# A minibinder interface on a Streptomyces deazaflavin-dependent oxidoreductase

A surface that mixes hydroxyl groups, exposed backbone and charged side chains with hydrophobic patches poses a double problem: a binder must cover the nonpolar parts while replacing the hydrogen bonds that the polar parts make with water. The site considered here belongs to a Streptomyces deazaflavin-dependent oxidoreductase of the nitroreductase family. All complexes are computed models, and all binding outcomes are predictions drawn from them.

Target sequence: MVKIFRAANKVVRPLLASRFHKPLSGRLMLLTYQGHRTGREFTVPIGYFDWDPGTVLAMSSQLSWIPSMRQGSAVRLRIRGQDHAAVPTVVEDPEEVAALLGEFGRRKGPKAAKGLMLGLPGDRQPTDDELRTAAAKTRLVRFRMEPERPGR

Starting design, a 70-residue minibinder: MTEREIYIAAFKSVKEDYEERRDDLTEPVTAEDILFDFANMLYAISGDDGDSSLMKEVIEEFKKELEEEE

Here is the predicted structure of the unmutated complex.
Amino acid sequence: MVKIFRAANKVVRPLLASRFHKPLSGRLMLLTYQGHRTGREFTVPIGYFDWDPGTVLAMSSQLSWIPSMRQGSAVRLRIRGQDHAAVPTVVEDPEEVAALLGEFGRRKGPKAAKGLMLGLPGDRQPTDDELRTAAAKTRLVRFRMEPERPGR
Amino acid sequence: MTEREIYIAAFKSVKEDYEERRDDLTEPVTAEDILFDFANMLYAISGDDGDSSLMKEVIEEFKKELEEEE
């Protein structure tokens, strides 16, 4: 396939990333992964949240890139200008998704939880029923970044 | 570049990323899939400092556009 035919898409992604200045680059990363059906390599910009040390959370529609994360293979994340190999874990069980969303609200606050666009309140912690309703709308993925081996 | 222009670029980016990945998807993409990812990207771009009135307007506008394309 001719690279020129794909030039618009390749230009739009770098331009969008270049518009993300330092504060915005703290909220978007580039995910590079191998597609589970085609084997092709894809790169998409996605939102993320810092989580446990060496771990970030992300979510998407269930059709998008999440099915390819179920392969368990390492992917590449570009976060704040740095590349990381990372191992994805998809949180599939709705009860586990609800528990994780509750913990998100406790760690990041209710404003951040409302920003997920899942119907969660922005001025208080959600009820268990609210968490279960939100959990039905999404899947969460933990990306555990592999530490650098050189040790310097 | 205006904030509205950035949001339009984000919408186009999400749509183009879905188009590029078409053969890797298990099902045809829906408006709901695109809107979910667009809203998340928009919030990641704008955060607490964004114009929430403009964000709602842009999301609703593109929702109507996607529904007409289906």

The binder meets the target through its first two helices and the loop between them. Each variant is made from the best design so far, initially the starting design, and compared with it.

## Helix 1 and the connecting loop

Predicted binding by the variant with D24->T and N40->M trails far behind that of the starting design. The binder's D24, at the end of helix 1, hydrogen bonds to the target's backbone from H36 to T38 and to the side chains of H36, T38 and S68. Binder N40, in helix 2, only grazes target M59 and L116. Threonine plausibly cannot reproduce the carboxylate's network, but the variant cannot be placed reliably on the target, and neither replacement can be blamed alone.

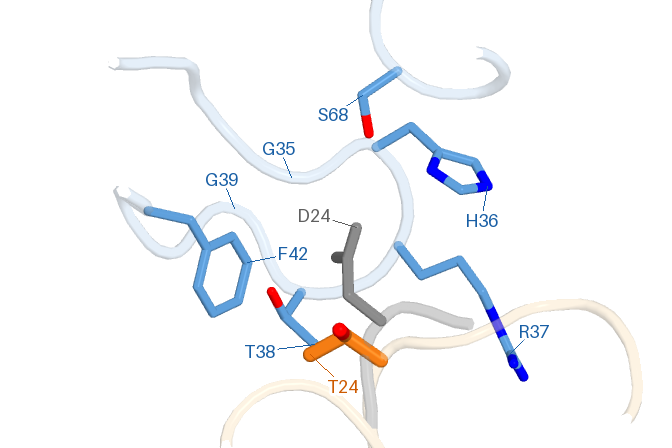
D24->T laid onto the earlier design's pose, with the old side chain gray, the new one orange, and target residues including H36, R37, T38 and S68 blue. The close-ups each come from a single predicted structure, whose polar contacts are dashed; the text counts only contacts that most of the models share.

Once E16->T and L25->V are introduced, the modelled interaction weakens. In helix 1, threonine reaches target N9, where glutamate had no stable partner. In the loop, valine keeps leucine's backbone hydrogen bond to target R37 and its contact with L63. However, binder V29 and D33 lose L63, and binder D37 loses its bond to the backbone of target S61, so the cost may arise indirectly.

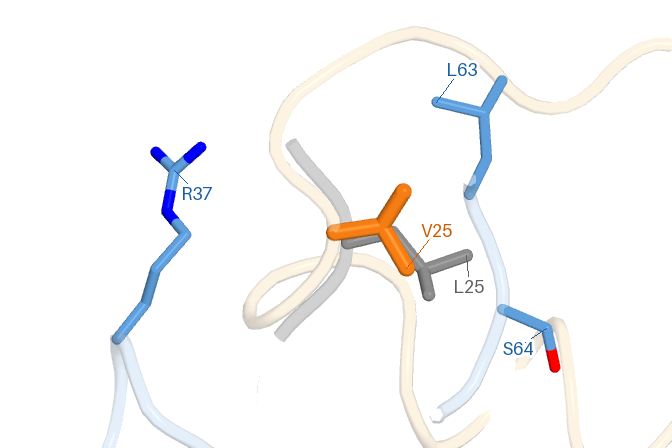
L25->V beside target R37, L63 and S64.

## The end of helix 2, with positions in helix 1

For the variant with A44->G and D48->G, the interface is predicted to bind about as before, and neither replacement is kept. Binder A44 rests against target R27 and L28, contacts that fade without its methyl group, while loop position 48 only skims R27 in either form. New contacts may compensate, joining binder F36 to target M59, binder N40 to the backbone of target G47, and binder I59 to target M117.

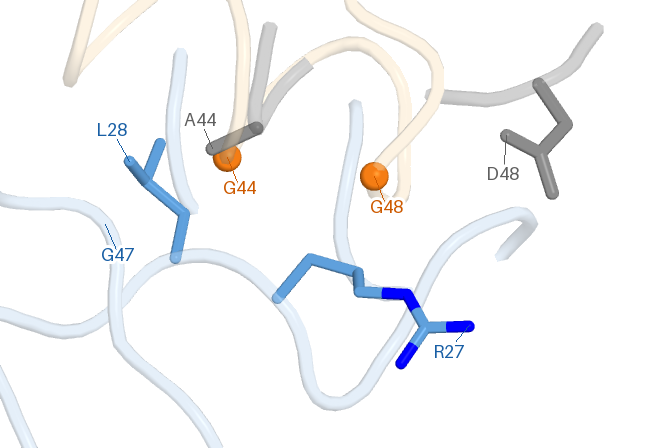
A44->G and D48->G with target R27, L28 and G47.

Computed binding by the variant with D23->E and A44->G falls far below that of the best design so far. Position 23 in helix 1 hardly engages target R37 and T38 with either acid, and glycine again loosens the contact with target R27 and L28. Binder Y18 loses its hydrogen bond to target S61, and binder L25 and V29 leave target L63. The earlier tolerance of glycine casts suspicion on the glutamate or the combination, although the local contacts do not explain so large a loss.

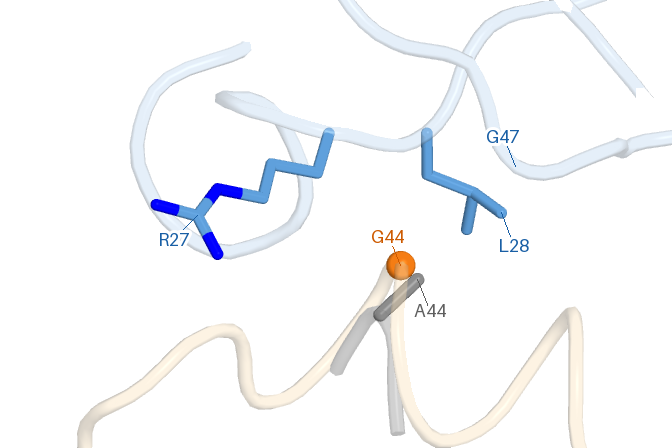
A44->G near target R27, L28 and G47.

Once E20->A and A44->G are introduced, the predicted interaction weakens. Position 20 in helix 1 is marginal to the interface before and after. Glycine exchanges alanine's packing for a backbone hydrogen bond with target R27, and helix 1 gains contacts with target N9, while binder Y43 leaves target G115. Additional hydrogen bonds thus do not guarantee a better prediction.

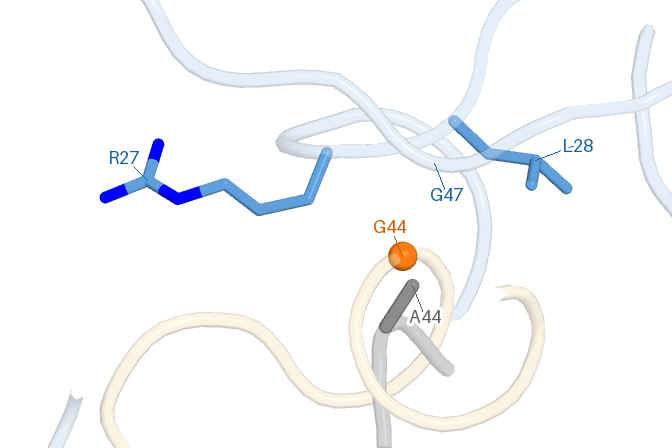
A44->G shown against target R27, L28 and G47.

## The polar patch around target Y33 to T38

For the variant with R21->Q and M41->L, the interface is predicted to bind worse. Binder R21, in helix 1, lies across target F42 and V44 and hydrogen bonds to Y33 and S64; the shorter glutamine retains only Y33 and F42. In helix 2, leucine largely gives up methionine's contact with target P45. Binder D24, D33 and D37 also lose bonds to target serines, suggesting that the pair disturbs a wider polar network.

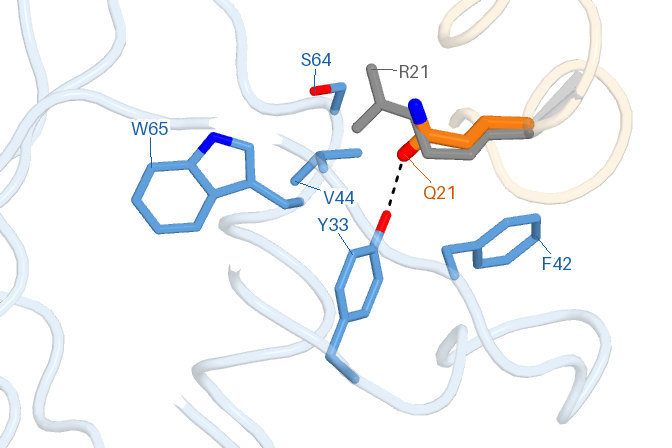
R21->Q among target Y33, F42, V44, S64 and W65.

Modelled binding by the variant with D24->Q and E27->G is far poorer than that of the best design so far. Glutamine preserves part of the aspartate's network but loses the hydrogen bonds to the target's T38 backbone and H36 and S68 side chains. Loop position 27 scarcely meets target L63 either way. Both variants at position 24 carry a second replacement, but together they suggest that this niche of hydrogen-bond donors prefers a short, charged acceptor.

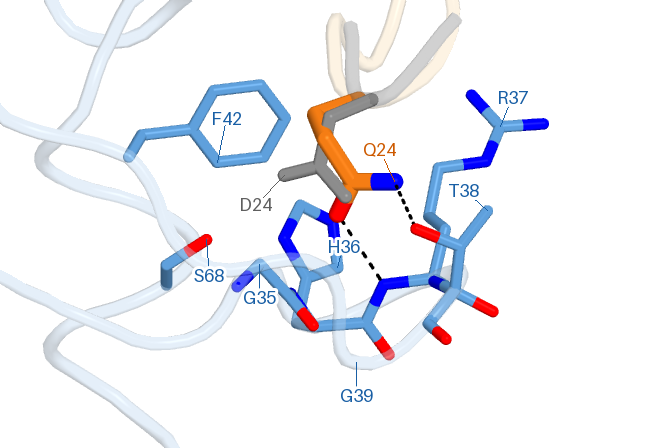
D24->Q with target G35 through G39, F42 and S68.

Once T26->D and D48->G are introduced, the predicted interaction strengthens. Threonine in the binder's connecting loop only brushes the target, whereas aspartate hydrogen bonds to target H36 and forms a salt bridge with R37. Binder G48 has no lasting contact, though binder I59 again meets target M117. Charge pairing is the likelier explanation, but no variant isolates it. Both replacements are carried forward.

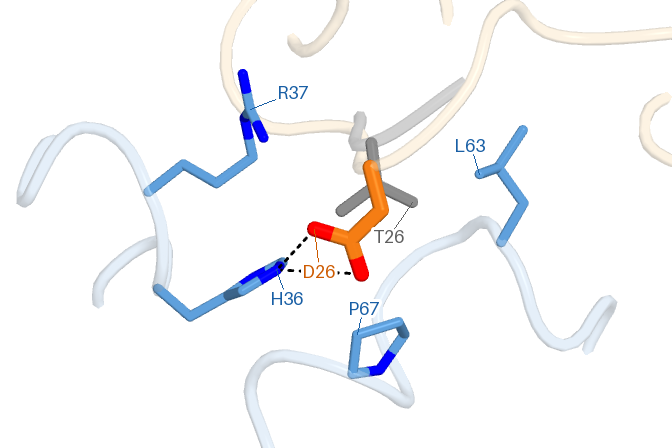
T26->D beside target H36, R37, L63 and P67.

## The hydrophobic flanks and the connecting loop

For the variant with S13->Q and A39->K, the interface is predicted to bind better. The original small side chains hardly reach the target. Glutamine in helix 1 now lies against target V11 and P45, and lysine in helix 2 against target M117, probably because the methylene groups of long polar residues can cover nonpolar surface. Binder M1, M41 and Y43 also gain contacts with target P14, L28 and L116, respectively. The two contributions cannot be separated, and both replacements join the best design so far.

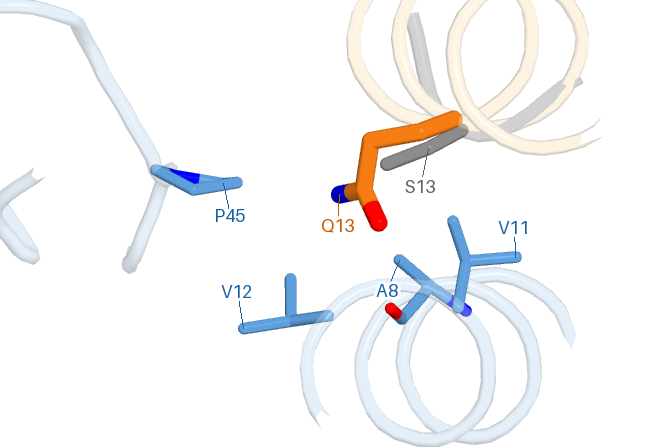
S13->Q with target A8, V11, V12 and P45.

Expected binding by the variant with E16->A and I45->V resembles that of the best design so far, which stays in place. Alanine gives the previously unengaged position 16 a contact with target F5. At the end of helix 2, valine loses isoleucine's packing against target L15 and its backbone hydrogen bond to R27. The gain and the losses may offset one another, or all may be minor.

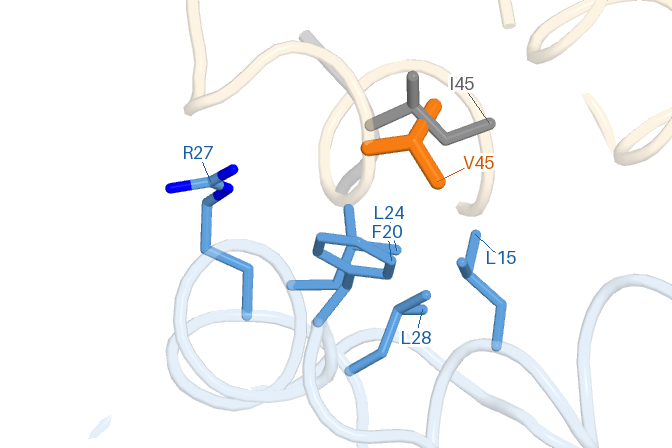
I45->V among target L15, F20, L24, R27 and L28.

Once L25->D and D26->Q are introduced, the computed interaction weakens. Position 25 keeps its backbone bond to target R37 but no longer covers L63, and glutamine at 26 gives up the bond to target H36 and the salt bridge with R37. The binder also shifts on the target. Since the loop's net charge is unchanged, the placement of its acid and its hydrophobic group appears to matter.

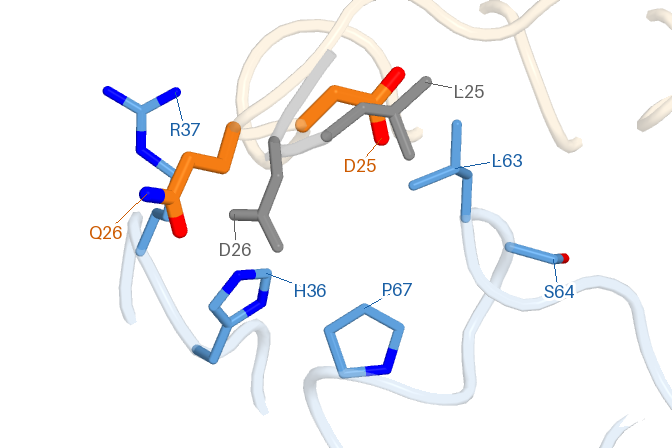
L25->D and D26->Q with target H36, R37, L63, S64 and P67.

For the variant with A44->G and I45->V, the modelled interface binds much as before, and the pair is not retained. Both positions lose their backbone bonds to target R27, glycine withdraws from R27 and L28, and valine contacts target F20 in place of L15. This end of helix 2 seems to tolerate smaller side chains.

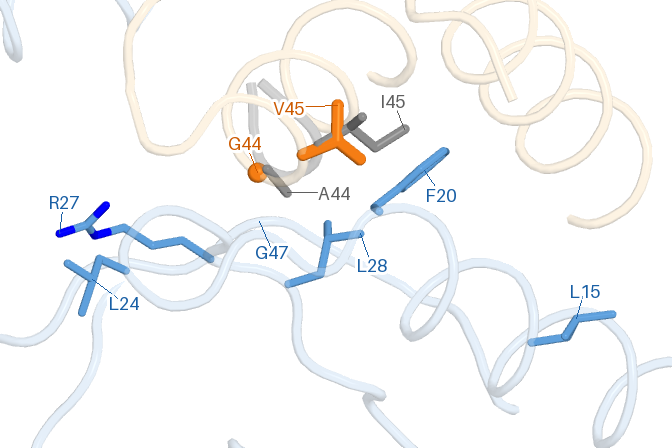
A44->G and I45->V near target L15, F20, L24, R27, L28 and G47.

Predicted binding by the variant with E16->I and V29->F is close to that of the best design so far, which is again unchanged. Isoleucine, replacing an unengaged glutamate, only grazes target F5. In the loop, phenylalanine makes less contact with target L63 than valine does. The added hydrophobic bulk apparently finds little surface to cover.

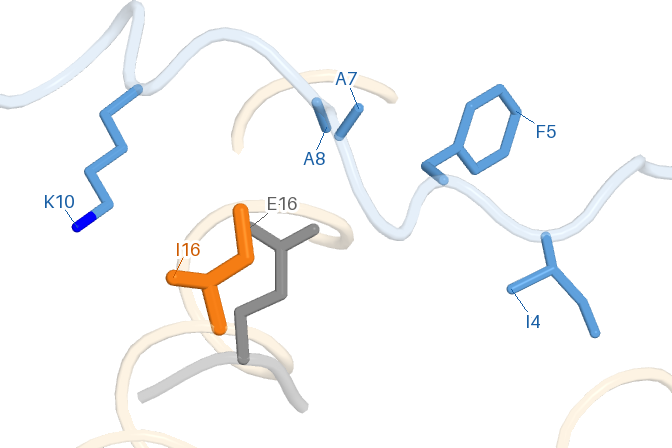
E16->I beside target I4, F5, A7, A8 and K10.

## The target-facing sides of helices 1 and 2

Once R21->Y and I45->W are introduced, the predicted interaction weakens greatly. Tyrosine still covers target F42 and V44 but lacks arginine's hydrogen bonds to Y33 and S64. Tryptophan meets target L24, giving up isoleucine's contacts with L15 and R27. The binder shifts, and its L25 and V29 separate from target L63. Lost hydrogen bonds, added bulk or both could be responsible.

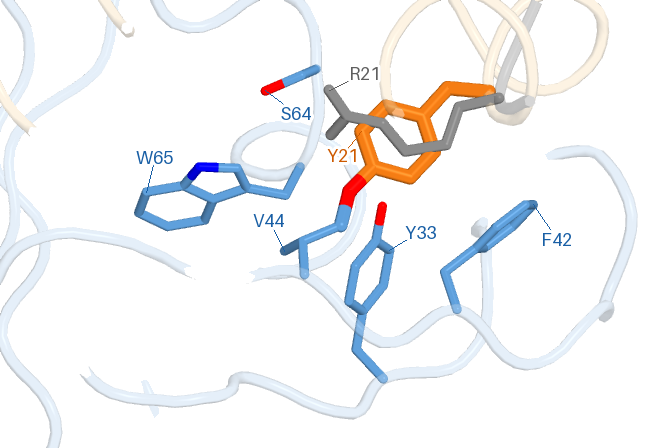
R21->Y among target Y33, F42, V44, S64 and W65.

For the variant with Y18->W and R21->M, the interface is expected to bind worse. In helix 1, tryptophan contacts target L63 and S64 but loses tyrosine's hydrogen bond to S61. Methionine touches target F42 and S64 without arginine's polar bonds, and the binder's loop again releases target L63. Nonpolar contact seems an inadequate substitute for hydrogen bonding among these hydroxyl groups.

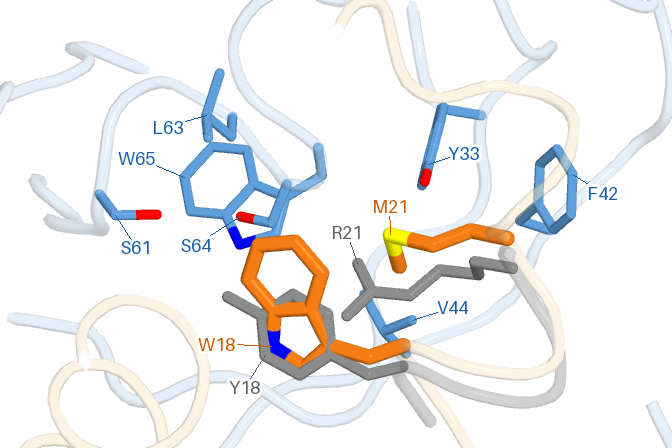
Y18->W and R21->M with target residues including Y33, F42, S61, L63 and S64.

Computed binding by the variant with R21->V and Y43->K trails that of the best design so far by a wide margin. Of arginine's partners, valine retains only target F42. Binder Y43, in helix 2, sits against target F49, A112, G115 and L116 and hydrogen bonds to the A112 backbone, whereas lysine engages only L116, through packing and a backbone bond. The loss probably reflects thinner contact on both helices, in unknown proportions.

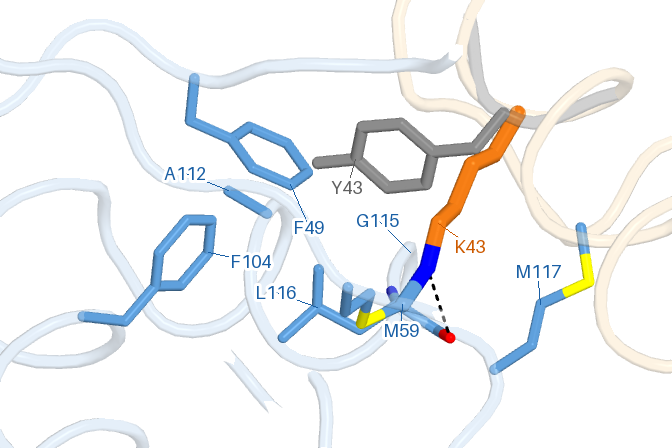
Y43->K with target residues including F49, A112, G115 and L116.

## The interface as a whole

The best design overall carries S13->Q, T26->D, A39->K and D48->G. It is predicted to bind far better than the starting design, and its interface is modelled with confidence.

Final sequence: MTEREIYIAAFKQVKEDYEERRDDLDEPVTAEDILFDFKNMLYAISGGDGDSSLMKEVIEEFKKELEEEE

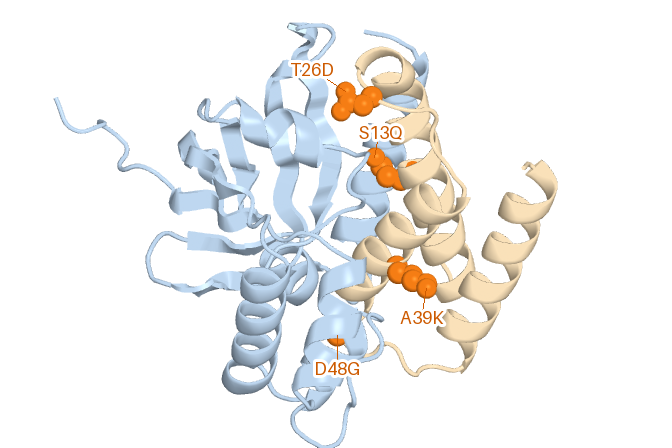
The whole final complex, with the target pale blue, the binder pale orange, and side chains that differ from the start as orange spheres.

Because the replacements come in pairs, the preferences of single positions remain inferences. The predictions favor a polar center built on binder D24, a short carboxylate that meets target H36 to T38 and S68, and binder R21, a long donor that crosses target F42 and V44 to reach Y33 and S64. Binder Y18, D33 and D37 extend this network over the target's serines, and an aspartate at binder position 26 complements target H36 and R37.

Around that center, the favored design covers nonpolar surface: binder L25 and V29 on target L63, binder F36 on target L118, and binder Y43 against target F49 and L116. Long side chains at binder positions 13 and 39 reach target V11, P45 and M117. Binder positions 16, 29, 44 and 45 accept some substitutions with little predicted change. The predictions argue against replacing binder R21 or D24, moving the loop's acid from position 26 to 25, and making changes that draw the loop away from target L63.